# Designing a minibinder against an Xcc1710-like domain

The target is an Xcc1710-like domain-containing protein from Thiohalobacter.

Target sequence: MHPGAAGDYLVSMHFAQDTNTGSYAIRGYGPGEIRINEDVYRESLIISATRLSTDWPPETMAELQLEHIDVLLGMEPEILVLGTGASLRFPQAAIMHRVQAAGVGLEVMDTAAACRTFAVLASEDRNVVAALMMI

Starting binder sequence: DDDEEERAERAMERFGRFAQPLAENSDDRDARKVERFYKKFEDNSEIFPGNPDDIDRLFRLLLRLLRPP

In silico complex, binder last:
Amino acid sequence: MHPGAAGDYLVSMHFAQDTNTGSYAIRGYGPGEIRINEDVYRESLIISATRLSTDWPPETMAELQLEHIDVLLGMEPEILVLGTGASLRFPQAAIMHRVQAAGVGLEVMDTAAACRTFAVLASEDRNVVAALMMI
Amino acid sequence: DDDEEERAERAMERFGRFAQPLAENSDDRDARKVERFYKKFEDNSEIFPGNPDDIDRLFRLLLRLLRPP
């Protein structure tokens, strides 16, 4: 058994009730990976309780552009959680302004915190969207 | 640090004082939403840091989601 394998440092989350509606839930995370339901993802992604996309191009905060934000705003989130990777990084002022002008609550945090935050907040009733870069 | 534990305890007490009137003065759906969010937090309490900033952020966002759009 090799210490430091992915399973040894992956944070697992617990859901006591059955989420039997086909919704998406973050089940765990660690360096380079996020587990959503039964699958593991290793690239930037967009998630809400009802939608999951791996077609979101920026892998790092340095690559984040307004066009990537416009995709998120098109989902009409009430709260937009931005997971910035292994460490907290703030987006450019132009991005902050665009989200504020749309009336969307933007929450910027490192991706580990974003996974924990989304896991508690997500529901099918209110539209919480997370855009997550890998840790 | 004992200071961070005290801040976490105060944040949980603030949430409890806020949530109690919501449960008493809101319809059963809103009360059940509060209970569901709190249970998710408790079921995963070992993975949240004892950092009050994380707790305060989560409660602030929960409060926003409990208000009408």

All structures and binding effects described here are computed predictions, not laboratory measurements.

## 1. F37A and G50I

Together, these replacements in the binder's second helix are expected to help. F37 only grazes target V120 and L121, A37 still grazes V120, and position 50 makes no lasting contact either way. Elsewhere, binder R36 gains a salt bridge to target D125, and binder F48 reaches target I26 and R27. Neither replacement can be credited alone, and both enter the baseline.

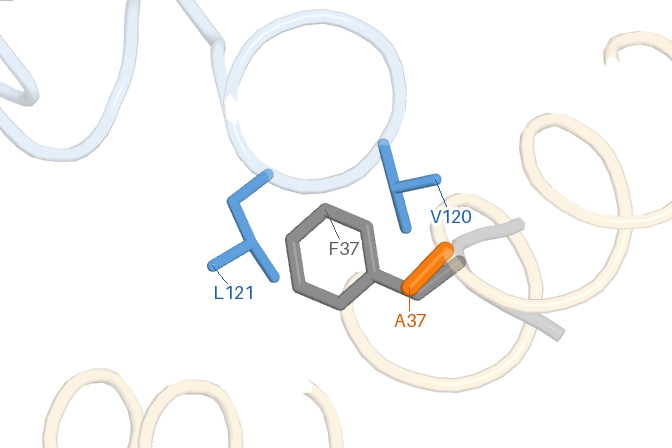
F37A beside target V120 and L121, with the old side chain gray, the new one orange and target residues blue. The close-ups each come from a single predicted structure, whose polar contacts are dashed; the text counts only contacts that most of the models share.

## 2. F48L

Predicted affinity decreases with F48L. The binder's phenylalanine lies across target I26, R27, G28, Y29 and R116, whereas leucine loses I26 and R27. A broad aromatic ring probably covers this surface better, so F48 stays.

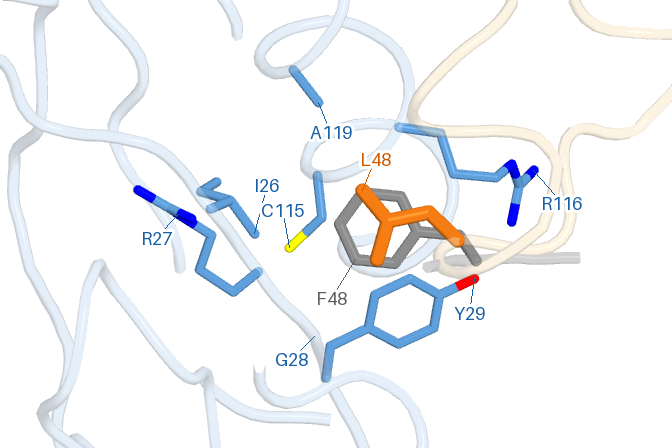
F48L with target I26, R27, G28, Y29 and R116.

## 3. P49A

P49A increases predicted affinity and joins the baseline. Proline only brushes target R116, and alanine makes no stable contact. The binder repositions, however: its I47 meets target R116, and its F48 trades target I26 and R27 for V120. Removing proline's backbone constraint may let the end of the second helix settle differently.

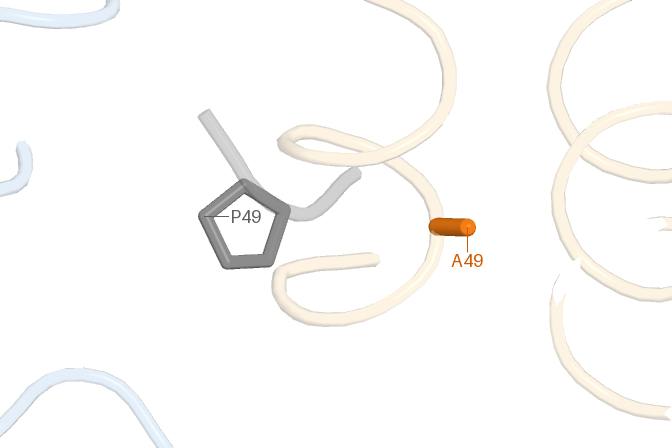
P49A, with no target residue near enough to draw.

## 4. K39M

This mutant is expected to hurt considerably and is dropped. Neither lysine nor methionine holds a contact with the target, so the cause is unclear. Indirectly, binder I47 loses target R116, as does the hydrogen bond from binder N51.

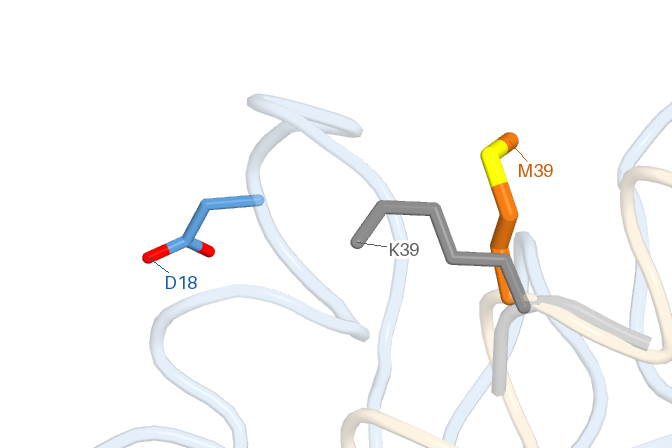
K39M with target D18.

## 5. D54A and P69R

Predicted affinity falls steeply, and the pair is discarded. Binder D54 forms a salt bridge with target R116, while the terminal P69 just skims target R126. The mutant cannot be placed reliably on the target. Losing the charge pair is a plausible cause, but an arginine added near R126 could also contribute.

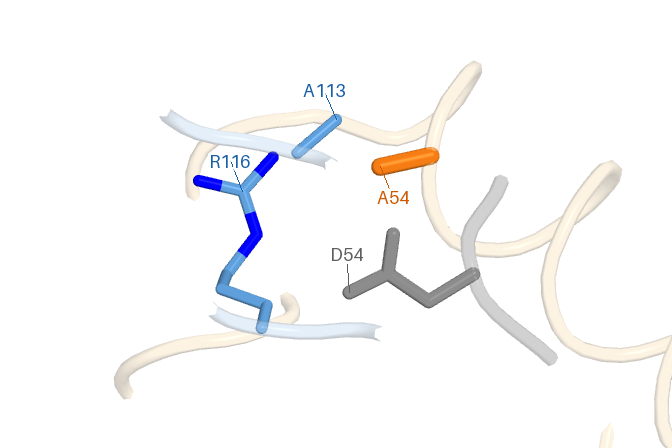
D54A with target A113 and R116.

## 6. K33R and K39T

A large decrease in predicted affinity rules out this combination. Binder K33 rests against target D125, near the like-charged R126. Arginine forms a salt bridge with D125 but remains close to R126, and position 39 still has no stable partner. The binder shifts, and its I47 and N51 lose interactions with target R116. Either replacement could be responsible.

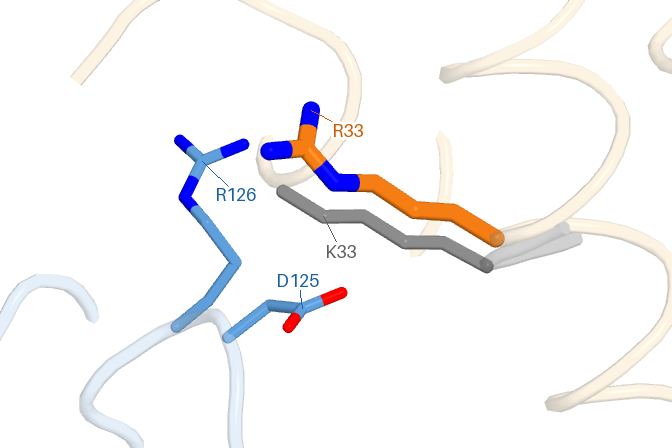
K33R with target D125 and R126.

## 7. N51S and R57V

These replacements are expected to hurt badly and are not kept. Binder N51, in the loop before the third helix, hydrogen-bonds to target R116, a contact serine loses. Binder R57 leans on target M109, whereas valine only brushes M109 and T117. Both new side chains may be too short, though their effects cannot be separated.

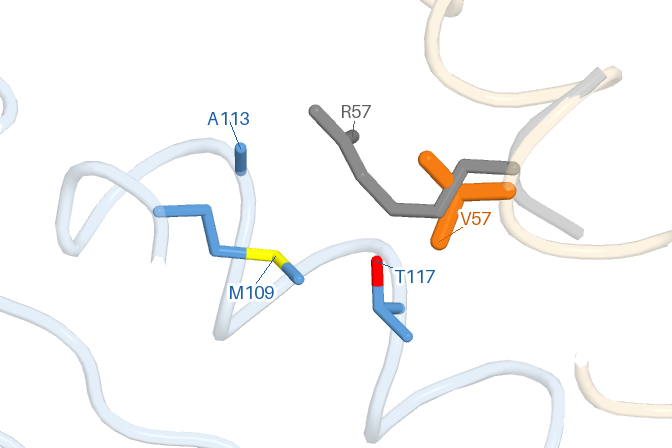
R57V with target M109, A113 and T117.

## 8. R29Q

With R29Q, predicted affinity drops sharply, so the baseline stands. This second-helix position has no persistent target contact before or after. Binder I47 and N51 lose hold of target R116, but the contacts do not show why.

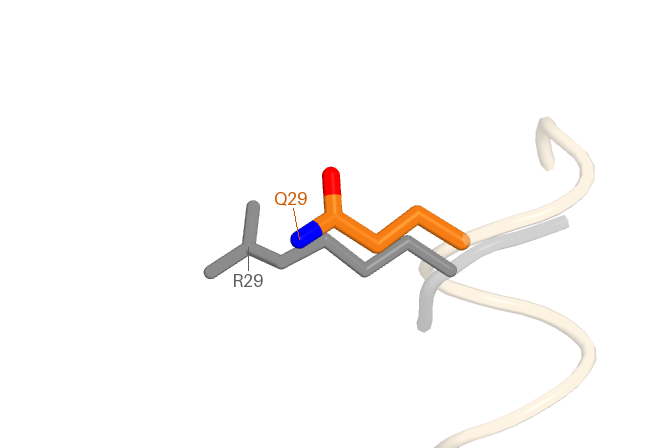
R29Q, with no target residue within drawing range.

## 9. A37K

A37K is expected to hurt greatly and is set aside. Alanine lightly touches target V120, while lysine forms a salt bridge with target E124. The binder moves, however, losing the contact between its K40 and target V120 and the hydrogen bond from its N51 to target R116. The new charge pair apparently cannot repay those losses.

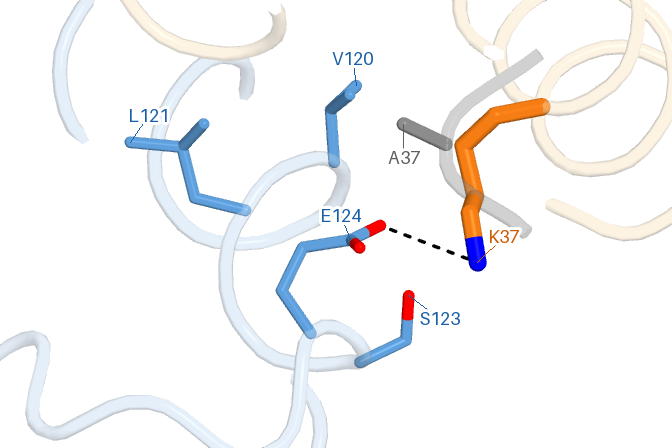
A37K with target V120, L121, S123 and E124.

## 10. K40L and L65G

Predicted affinity decreases, and neither replacement is retained. Binder K40 touches target V120 and hydrogen-bonds to the backbone of A122; leucine forfeits that bond while contacting target F15, V120 and E124. Binder L65 sits among target I79, L121, R126 and V128 and makes a backbone hydrogen bond to R126. Glycine loses all of this, and the binder shifts. Either the missing contacts or glycine's tendency to loosen helices could matter.

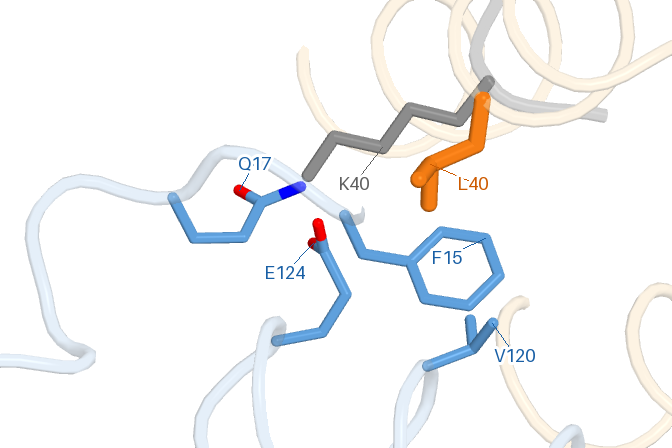
K40L with target F15, Q17, V120 and E124.

## 11. F48Y and L65A

Predicted affinity is essentially unchanged, so the baseline stays. Tyrosine preserves the ring's contacts with target R116 and V120 and adds a hydrogen bond to the R116 backbone. Alanine retains only the side-on contact with target R126. A gain may be offsetting a loss, or both replacements may simply be tolerated.

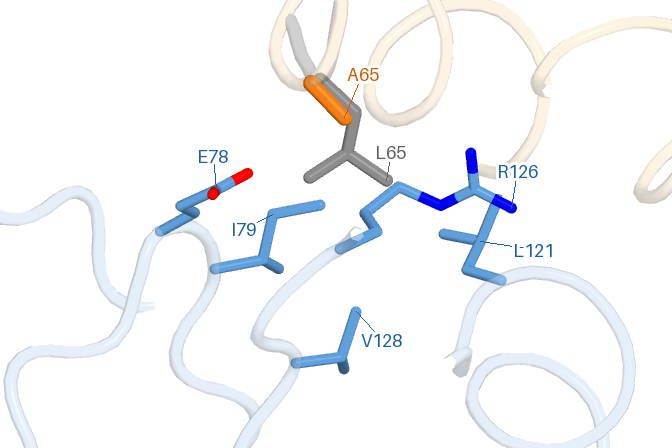
L65A with target E78, I79, L121, R126 and V128.

## 12. R64V

R64V is expected to hurt and is left out. In the binder's third helix, arginine touches target I79 and forms a salt bridge with target E107. Valine keeps only the I79 contact, which suggests that the positive charge is useful here.

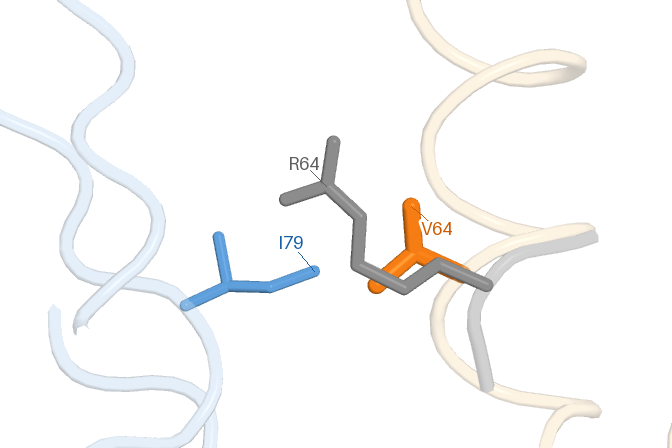
R64V with target I79.

## 13. L58I

Predicted affinity increases, making L58I part of the baseline. Both side chains nestle against target T117, V120 and L121. Binder F41 gains a contact with V120, although binder R64 loses target I79. Isoleucine's different branching may fit this largely nonpolar patch better, but its unchanged partners leave that uncertain.

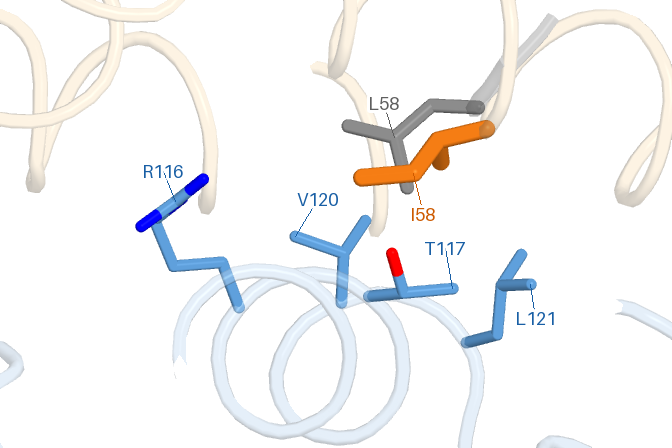
L58I with target R116, T117, V120 and L121.

## 14. P68K

A steep loss of predicted affinity follows P68K, and proline stays. In the binder's tail, proline skims target R126, while lysine finds no stable partner. Farther away, binder N44 and I47 lose target F15. The local contacts do little to explain so large an effect.

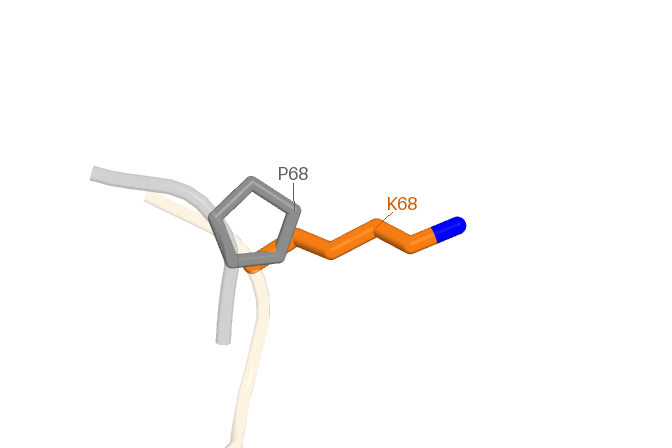
P68K, with no target residue close enough to show.

## 15. K33M

This replacement is expected to hurt severely and is not adopted. In the current baseline, lysine forms a salt bridge with target D125 and touches R126; methionine keeps only the R126 contact. The binder shifts, and its K40 and N44 lose hydrogen bonds to the backbone of target A119 and A16, respectively. Lysine may help hold the helix in place, although the earlier R33 mutant suggests that a salt bridge alone guarantees nothing.

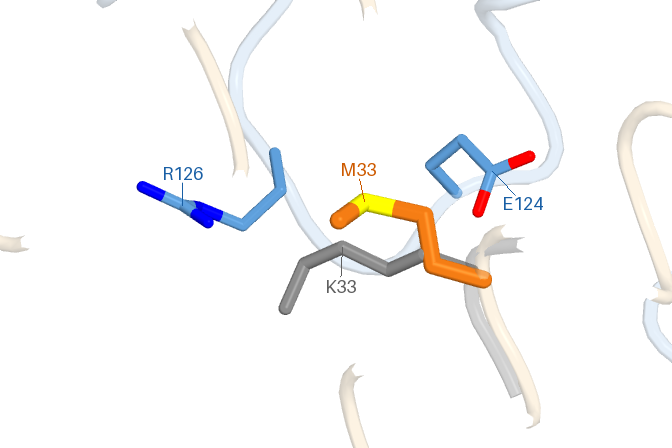
K33M with target E124 and R126.

## 16. L61N

Predicted affinity plunges with L61N, which is discarded. The binder's leucine fits against target I79, E107 and L121, and with asparagine the model finds no trustworthy binding arrangement. A polar amide is probably a poor match for the hydrophobic I79 and L121.

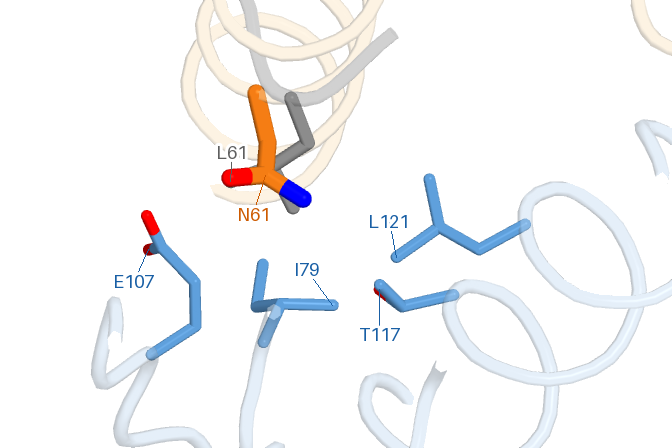
L61N with target I79, E107, T117 and L121.

## 17. I47R

I47R is expected to do considerable harm, so isoleucine remains. It contacts target M13, F15 and R116, whereas arginine leaves these for target R27. The binder shifts, and its N44 loses target F15 and A16. A long, charged side chain seems ill-suited to nonpolar M13 and F15 with a positive neighbor.

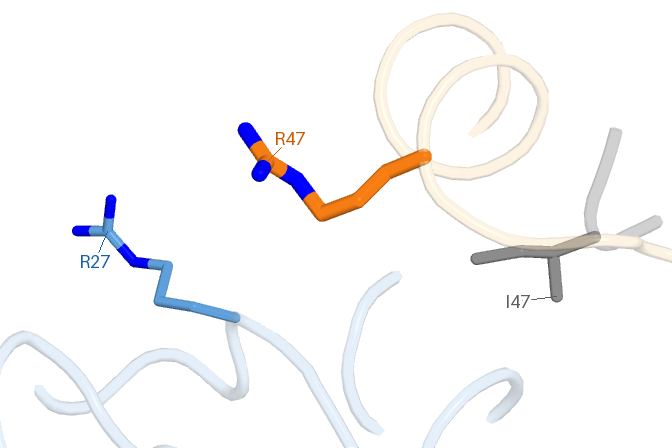
I47R with target R27.

## 18. F41V

Predicted affinity decreases greatly, and the mutant is dropped. The binder's phenylalanine presses against target V120, which valine scarcely reaches. Binder N44 and I47 also lose target F15, suggesting that the ring's bulk helps seat the second helix.

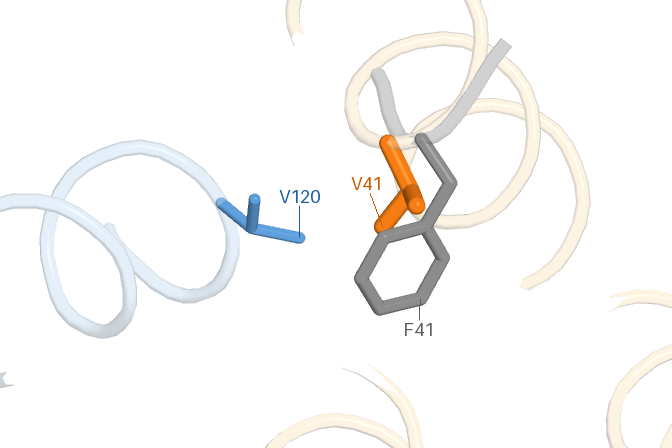
F41V with target V120.

## 19. L62V

L62V is expected to hurt substantially and is not carried forward. Leucine rests on target L121, while the shorter valine only grazes it. Binder N44 also loses its hydrogen bond to target A16, and binder I47 loses target F15. Reach appears to matter as well as hydrophobicity.

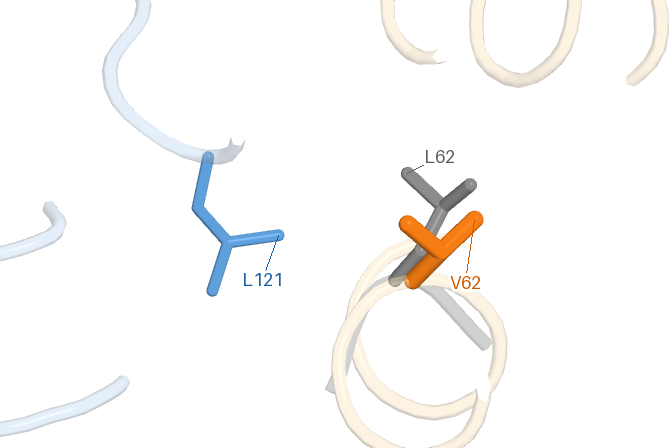
L62V with target L121.

## The resulting design

The best design is the baseline from mutant 13, carrying F37A, P49A, G50I and L58I. Its interface is confidently modelled, and its predicted affinity is far above that of the starting binder.

Final binder sequence: DDDEEERAERAMERFGRFAQPLAENSDDRDARKVERAYKKFEDNSEIFAINPDDIDRIFRLLLRLLRPP

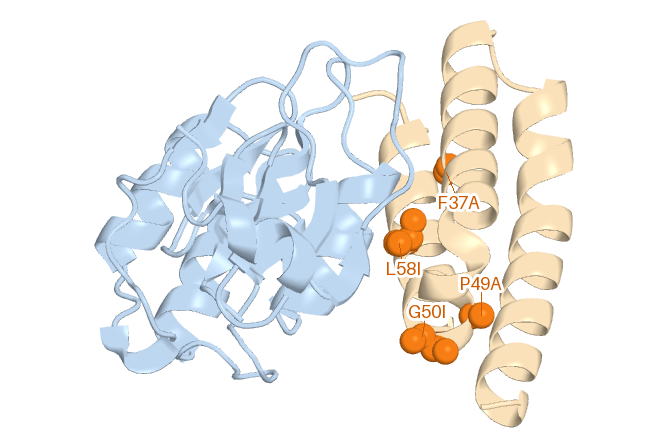
The final complex, with the target pale blue, the binder pale orange and side chains that differ from the start as orange spheres.

## What this target wants from a binder

The predictions favor hydrophobic side chains with enough reach around target I79, V120 and L121, supplied by binder F41, I58, L61 and L62. They also favor nonpolar I47 against target M13 and F15, and an aromatic ring at binder position 48, beside target R116 and V120. Binder L65 extends the nonpolar surface, though alanine is tolerated there alongside F48Y.

Around this center, the favored design pairs binder K33 with target D125, binder R64 with target E107, and binder D54 and N51 with target R116. Binder K40 and N44 hydrogen-bond to the target backbone, and binder R57 covers target M109. Support for D54, N51, K40 and R57 comes only from double replacements, and N44 is untested.

The predictions argue against shortening the central hydrophobic residues, making them polar, or adding a salt bridge that displaces the binder, as with A37K. Positions with little direct contact also need care: the models prefer alanine to proline at binder position 49, yet strongly disfavor the replacements tried at binder R29, K39 and P68.